The starting design is a 63-residue minibinder modeled against bacterial chorismate lyase.

Target sequence: MSFLGMSEQRVPRAWLVAPGSLTKRLRRVCPGLLRVEVLAEGWVRADSVVARVLGVPCGVWVWRREVVLRCDAQPYVHAVSFAGRAGVLRLGLQRLGRRPLGEVLFRRGSRCEKKGVLRRFGAHLPGEPWRRWSVFQAHEHRVLLYEDFLAALPLRRA

Starting binder sequence: MILGEYEIEVNGITFIMTIFRENGKIDFEVRLKDEDDEVDFETEKISLEIAFDLYEEVVRRLQ

Predicted structure:
């Protein structure tokens, strides 16, 4: 371990560009039990950024879900998602419980995984996690997802 | 402020990459040029790897 041996100085690029289910890749690197911890879930007013991304009027109600994907006691990924009312109902997002969002978005045979996906990456600042945000198309509805890759996430290949 | 815009073509699918400075950070986005195109996971991953190479080159040249 180097003197600067802080594992969170950079998140491996392989995590940032990984396609498909993040949960499946997290299970591969978690030596214990990977779990979804729901921190908050509910309707909020869409701000201008969320509204533009989702294609809804600013100020309408959208479903916000905040979770941590945790390997035993260690938090690996903090995620926040937003979806419009119609998409929430169509995809059953209020009934997810502790299931990962990817189980809905990336189901085999689902058409939602074949739509134009926008990905954006924020440059890392010292002391802050790398963030990936993505826009997924599910039928005619969009889901905005932010993912922060936390310090406990192993540096190993995903 | 837009620092660069690139077309990335993978398996016949064209992506648009935009690199920009925002809030003191250099971010980038990758989107489909034609929103009606169907894209599999491998094609998307390759496009993002190419985009990340370009992003890293731009960042290196600016620092």
């Amino acid at each position: 371990m180097s003197f600067l041996g802080m594992s969170e100085q950079r998140v491996p690029r392989a995590w940032l560009v990984a396609p498909g289910s993040l949960t499946k890749r997290l299970r591969r690197v978690c030596p214990g039990l990977l779990r979804v911890e729901v921190l908050a879930e509910g309707w909020v007013r869409a701000d201008s950024v969320v509204a533009r991304v989702l294609g809804v009027p600013c100020g309408v109600w959208v479903w916000r879900r905040e979770v941590v994907l945790r390997c035993d006691a260690q938090p690996y990924v903090h995620a926040v998602s937003f979806a419009g009312r119609a998409g929430v109902l169509r995809l059953g997002l209020q009934r997810l419980g502790r299931r990962p969002l990817g189980e809905v978005l990336f189901r085999r045979g689902s058409r939602c995984e074949k739509k134009g996906v926008l990905r954006r990456f924020g440059a890392h600042l010292p002391g802050e996690p790398w963030r990936r945000w993505s826009v997924f198309q599910a039928h005619e509805h969009r889901v905005l997802l932010y993912e922060d890759f936390l310090a406990a996430l192993p540096l190993r290949r995903a | 402020m837009i620092l660069g815009e690139y077309e990335i073509e993978v398996n016949g699918i064209t992506f648009i990459m935009t690199i920009f400075r925002e809030n003191g950070k250099i971010d980038f986005e990758v989107r489909l040029k034609d929103e009606d195109d169907e894209v599999d996971f491998e094609t998307e991953k390759i496009s993002l790897e190419i985009a990340f190479d370009l992003y890293e080159e731009v960042v290196r040249r600016l620092q």

The binder's third strand lies along a strand of the target, with a backbone hydrogen bond from binder Phe28 to target Phe121. Its helix sets Phe52 against target Arg13, Leu16 and Val17, and Tyr55 against target Trp130. Acidic binder side chains form salt bridges with target Arg13, Arg119, Arg120 and Arg142. All structures and binding effects described here are computed, and none has been tested by experiment.

Each candidate is built from, and compared with, the best design so far, called the current lead. At the outset, this is the starting design.

The first candidate combines Val30Ala, Glu35Ser, Glu49Asp and Phe52Leu, and its predicted effect is negative. It yields no reliable bound structure, so only the old contacts offer guidance. Serine cannot keep the salt bridge from loop residue Glu35 to target Arg142, while the helix substitutions shrink side chains that rest on target Val17. Val30 only grazed the target strand. Any of these changes could contribute.

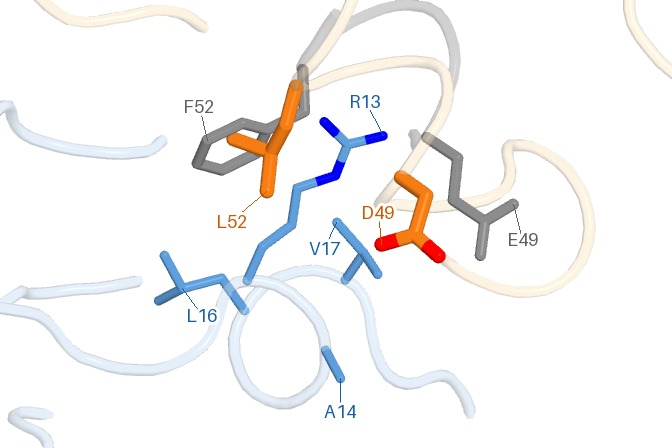
Phe52Leu and Glu49Asp are overlaid on the earlier pose, with old side chains gray, new ones orange, and target Arg13, Leu16 and Val17 blue. These views use one predicted model apiece and draw its polar contacts as dashes; a bond that most other predictions lack is treated as absent in the text.

A candidate carrying Phe20Ile, Leu32Lys, Glu44Ser and Asp53Phe underperforms in silico. Its placement is uncertain, but it removes the helix carboxylates that paired with target Arg119 and Arg13, alters the strand residue lying on Arg120, and adds a positive charge near Gly116. Such a shift in charge probably suits this basic surface poorly.

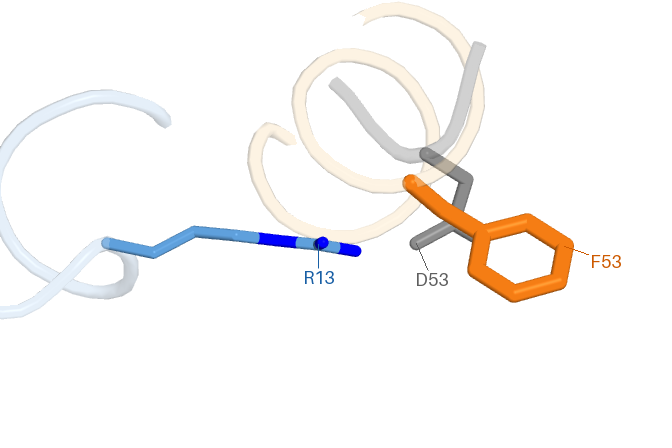
Asp53Phe is superimposed on the earlier pose beside target Arg13.

Phe20Leu, made alone, has a negative predicted effect. In the current lead, this second-strand phenylalanine rests against target Arg120. Leucine remains hydrophobic but lacks the flat aromatic face that can associate with an arginine side chain. This is a plausible explanation, although the variant cannot be positioned well enough to check it.

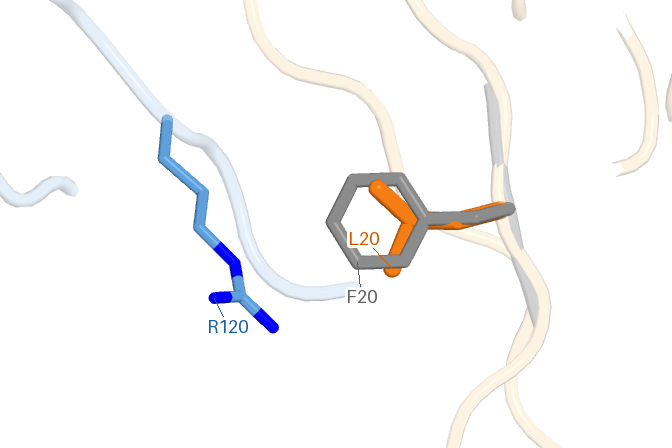
Phe20Leu is shown on the earlier pose with target Arg120.

With Asp27Val, Glu38Gln, Asp53Gln and Glu56Asp together, the predicted effect is negative, and no dependable complex emerges. Strand residue Asp27 lay against target Phe121, loop residue Glu38 had no consistent partner, and helix residues Asp53 and Glu56 both paired with target Arg13. Reduced negative charge may matter, but the individual effects cannot be separated.

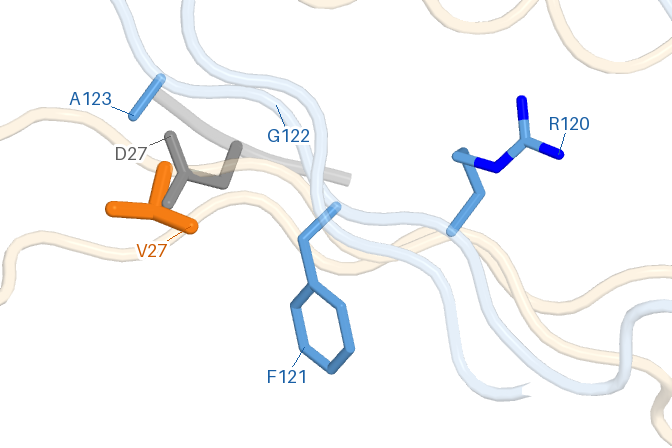
Asp27Val appears beside target Arg120, Phe121, Gly122 and Ala123.

The combination of Glu22Leu, Lys25Ala, Leu32Met and Tyr55Val underperforms in silico. Its binding mode is unresolved. In the strands, it gives up a salt bridge to target Arg120 and changes the side chains touching Leu125 and Gly116. In the helix, a short valine replaces the ring that met target Trp130. Both electrostatics and packing could suffer.

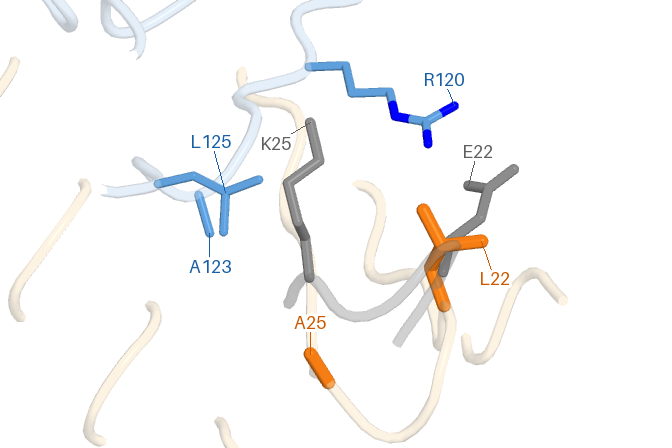
Lys25Ala and Glu22Leu are laid onto the earlier pose near target Arg120, Ala123 and Leu125.

Next come Glu29Asp, Asp37Phe, Leu48Ile and Glu49Asp, whose joint predicted effect is negative. No trustworthy pose is found. Previously, Glu29 paired with target Arg120, Leu48 and Glu49 leaned on target Val17, and loop residue Asp37 had no steady contact. Even the conservative changes may be disruptive, since aspartate has less reach than glutamate and isoleucine branches closer to the helix backbone than leucine.

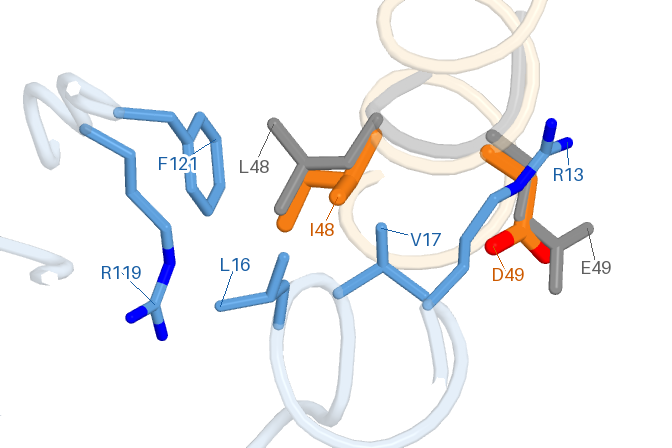
Leu48Ile and Glu49Asp are placed on the earlier pose among target Arg13, Val17, Arg119 and Phe121.

The single substitution Phe52Arg underperforms in silico, leaving the starting design as the current lead. The helix phenylalanine covered target Leu16 and Val17 and lay alongside Arg13. The new arrangement is uncertain, but arginine would presumably bring charge onto a nonpolar patch, next to a residue that is already positive.

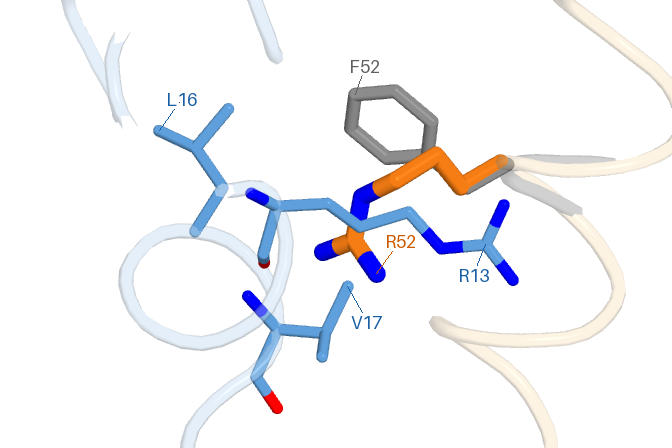
Phe52Arg is overlaid on the earlier pose facing target Arg13, Leu16 and Val17.

For Asp27Gln, the predicted effect is positive, and this candidate becomes the current lead. On the third strand, glutamine keeps the aspartate's contact with target Phe121 and also reaches Gly122. Elsewhere, binder Phe52 gains packing against target Val11 and Trp130. A longer, neutral side chain seems to fit the end of the target strand better and may help the helix settle.

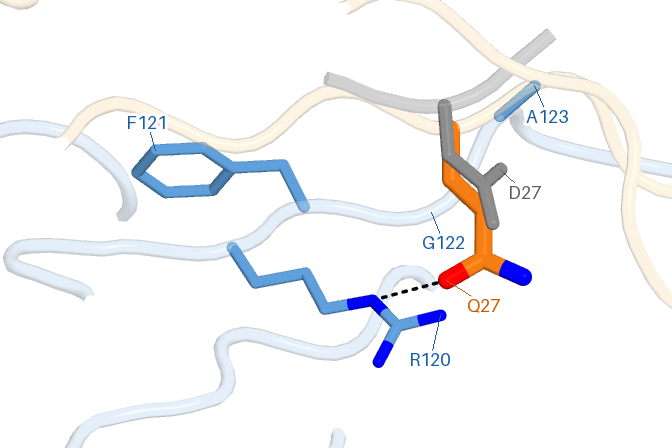
Asp27Gln is shown with the target segment from Arg120 to Ala123.

At the same position, Gln27Tyr has a strongly negative predicted effect. Glutamine fitted against target Phe121 and Gly122, whereas the tyrosine variant has no convincing placement. The site probably accommodates a slender, flexible amide more readily than a bulky ring. Gln27 is retained.

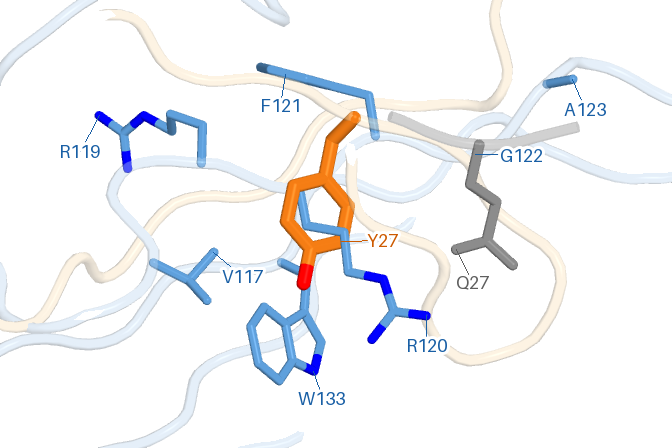
Gln27Tyr is superimposed on the earlier pose near target Phe121, Gly122 and Ala123.

A candidate with Lys25Val, Leu32Met, Phe41Asp and Glu56Asp outperforms the current lead by a wide margin in silico, and all four substitutions are carried forward. On the third strand, Val25 gives up the lysine's salt bridge to target Glu128 but packs against Pro126 as well as Leu125. Early in the helix, Phe41 had rested on target Pro19 and Gly20. Asp41 keeps the Pro19 contact and adds a salt bridge to target Lys114.

Met32, like the leucine before it, only brushes the target, and Asp56 preserves the pairing with target Arg13. Binder Gln27 now forms a hydrogen bond to the backbone of target Ala123, while binder Asn23 and Phe28 meet target Leu125 and Trp130, respectively. Nonpolar packing on the loop and the new charge pair are reasonable explanations, though no single substitution can be credited.

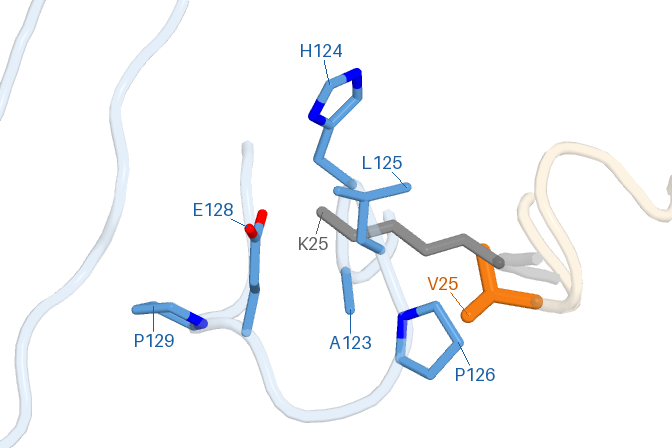
Lys25Val appears beside the target loop containing Leu125, Pro126 and Glu128.

The reversion Met32Leu is essentially neutral in silico, so Met32 stays. Methionine lightly touched target Gly116 and Val117, and leucine grazes only Val117. A salt bridge from binder Glu44 to target Lys114 disappears, as does a close approach between binder Glu38 and target Glu113. Methionine therefore seems to have contributed little to the preceding gain.

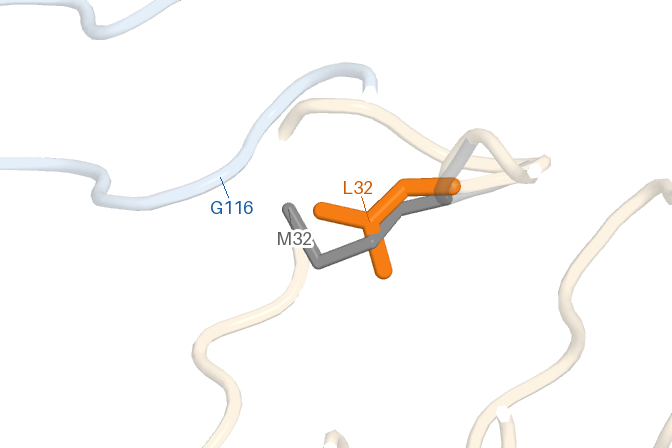
Met32Leu is shown next to target Gly116.

Phe52Ala underperforms severely in silico. The phenylalanine ring spanned target Val11, Arg13, Leu16, Val17 and Trp130, whereas alanine makes only glancing contact with Arg13, Val17 and Phe121. Binder Glu49 also loses its salt bridge to target Arg13, and binder Glu29 its packing on target Arg120. A methyl group is probably too small to fill this largely hydrophobic site.

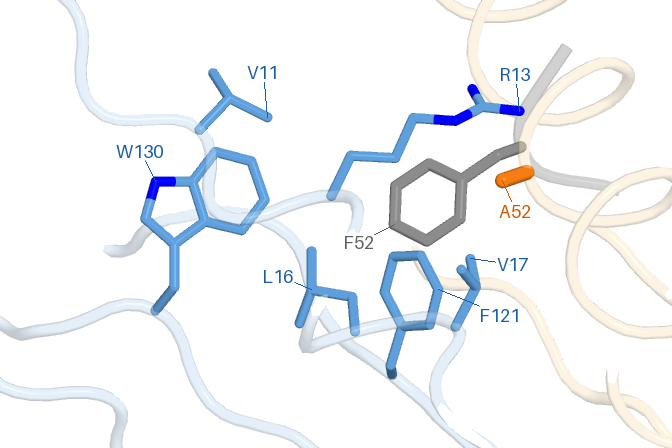
Phe52Ala is viewed among target Val11, Arg13, Leu16, Val17, Phe121 and Trp130.

When Glu22Tyr, Arg31Tyr, Glu49Asp and Phe52Tyr are combined, the predicted effect is strongly negative. Tyr22 finds no stable partner to replace the salt bridge with target Arg120. Tyr52 contacts target Arg13, Val17 and Phe121 but no longer Val11, Leu16 or Trp130, perhaps because its hydroxyl is awkward to bury. Tyr31 still lies on target Leu118 and Asp49 still pairs with Arg13, yet binder Asp41 and Asp56 lose their salt bridges. The contacts point toward positions 22 and 52 without isolating either.

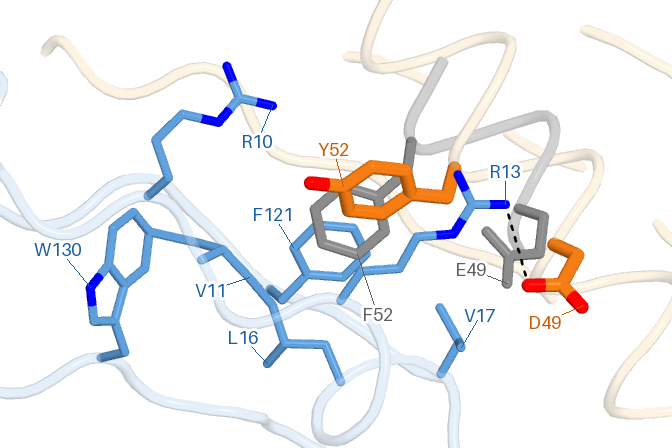
Phe52Tyr and Glu49Asp are drawn with target Arg13, Leu16, Val17, Phe121 and Trp130.

One helical turn beyond Phe52, Tyr55Asp underperforms by a large margin in silico. Tyrosine packed against target Trp130, which the short, charged aspartate scarcely reaches. Binder Phe28 also loses contact with Trp130, and binder Arg31 with target Leu118. The ring likely supports an aromatic cluster that involves both the helix and the third strand.

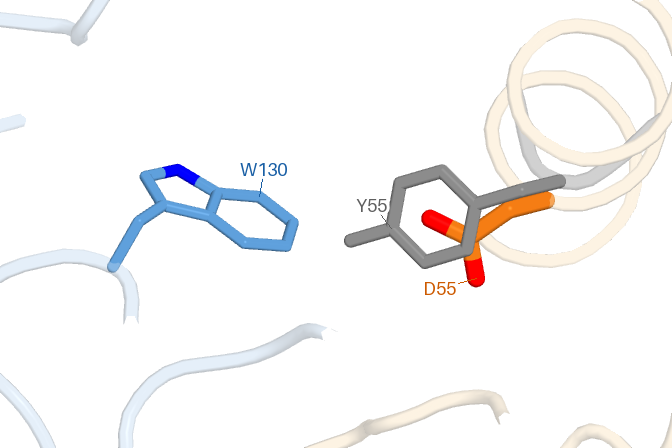
Tyr55Asp is shown opposite target Trp130.

In the loop preceding the helix, Glu38Tyr has a positive predicted effect and joins the current lead. Glutamate sat near the like charge of target Glu113, whereas tyrosine lies against target Lys115. New backbone hydrogen bonds link binder Asp37 to target Gly116 and binder Val39 to target Lys114, and Val39 also meets target Val117. Replacing repulsion with packing may let the loop draw close enough to pair through its backbone.

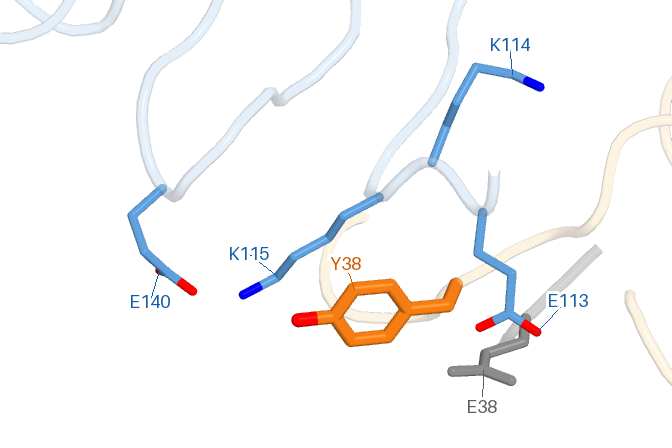
Glu38Tyr appears with target Glu113, Lys114, Lys115 and Glu140.

The predicted effect of Gln27Gly is strongly negative. Without a side chain, this position loses its hydrogen bond to the backbone of target Ala123 and merely skims Phe121 and Gly122. The backbone bonds of binder Asp37 and Val39 vanish too, and gains elsewhere, including a salt bridge from binder Glu22 to target Arg120, do not compensate. Glycine's flexibility may also loosen the third strand.

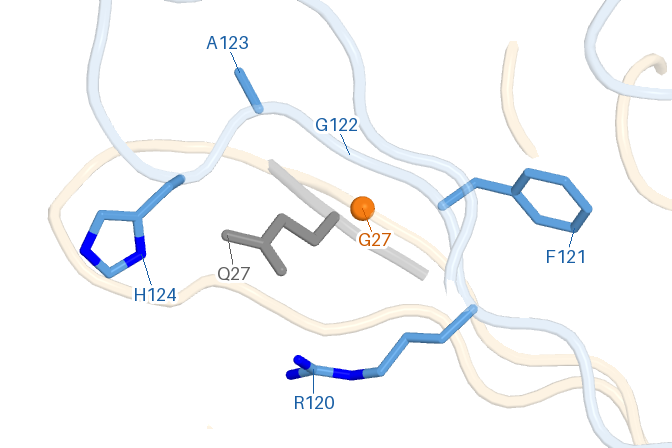
Gln27Gly is viewed beside target Phe121, Gly122, Ala123 and His124.

A candidate bearing Arg31Glu, Met32Pro, Tyr38Asp and Val39Asp greatly underperforms in silico. Glu31 maintains contact with target Leu118. In the current lead, Met32 packs on target Gly116 and Val117 and shares a backbone hydrogen bond with the latter, but proline, which has no amide hydrogen, only grazes them. Asp38 and Asp39 hardly touch target Lys114, and the loop loses its packing on target Lys115 and Val117 along with the backbone bonds from positions 37 and 39. Extra negative charge apparently cannot replace a close fit, even beside lysines.

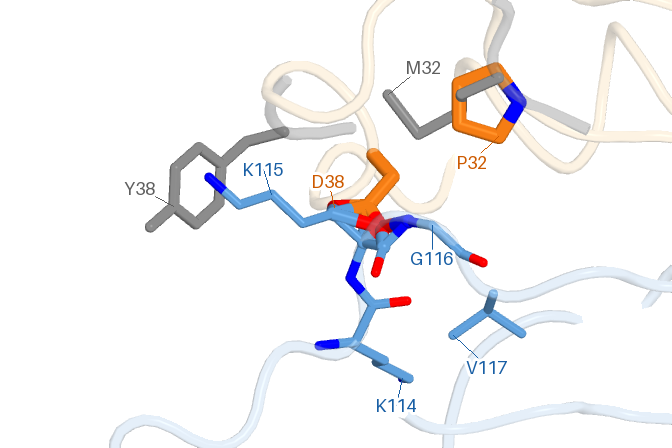
Tyr38Asp and Met32Pro are shown near target Lys114 through Val117, with the old binder laid onto the new pose.

The best design overall is the lead established by Glu38Tyr, which also carries Lys25Val, Asp27Gln, Leu32Met, Phe41Asp and Glu56Asp. It far outperforms the starting design in silico, and its interface is predicted with confidence.

Final binder sequence: MILGEYEIEVNGITFIMTIFRENGVIQFEVRMKDEDDYVDDETEKISLEIAFDLYDEVVRRLQ

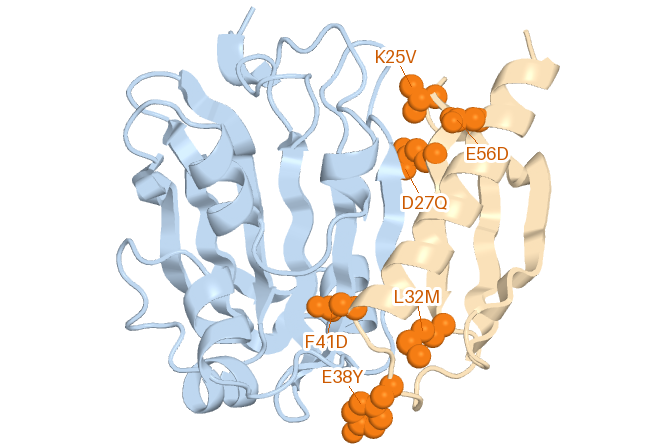
The whole final complex shows the target in pale blue and the binder in pale orange, with side chains that differ from the start as orange spheres.

Against this target, the predictions favor a binder whose third strand and following loop pair, backbone to backbone, with the target segment from Lys114 to Phe121. Glutamine is preferred at binder position 27, where it reaches the backbone of target Ala123, and tyrosine at position 38, against target Lys115. Methionine and leucine perform similarly at position 32. On the helix, the predictions favor the rings of Phe52 and Tyr55 over the patch formed by target Leu16, Val17, Phe121 and Trp130, and on the second strand they favor Phe20 beside target Arg120.

Around this core, the favored design places acidic side chains at positions 29, 35, 41, 44, 49, 53 and 56, facing the target's arginines and Lys114, and a valine at position 25 against target Leu125 and Pro126. Support for these choices comes only from modeled contacts and combined substitutions. The predictions disfavor small or charged replacements for the helix aromatics, glycine or tyrosine at position 27, and an acid at position 38 near target Glu113. Proline in the pairing strand is probably also best avoided.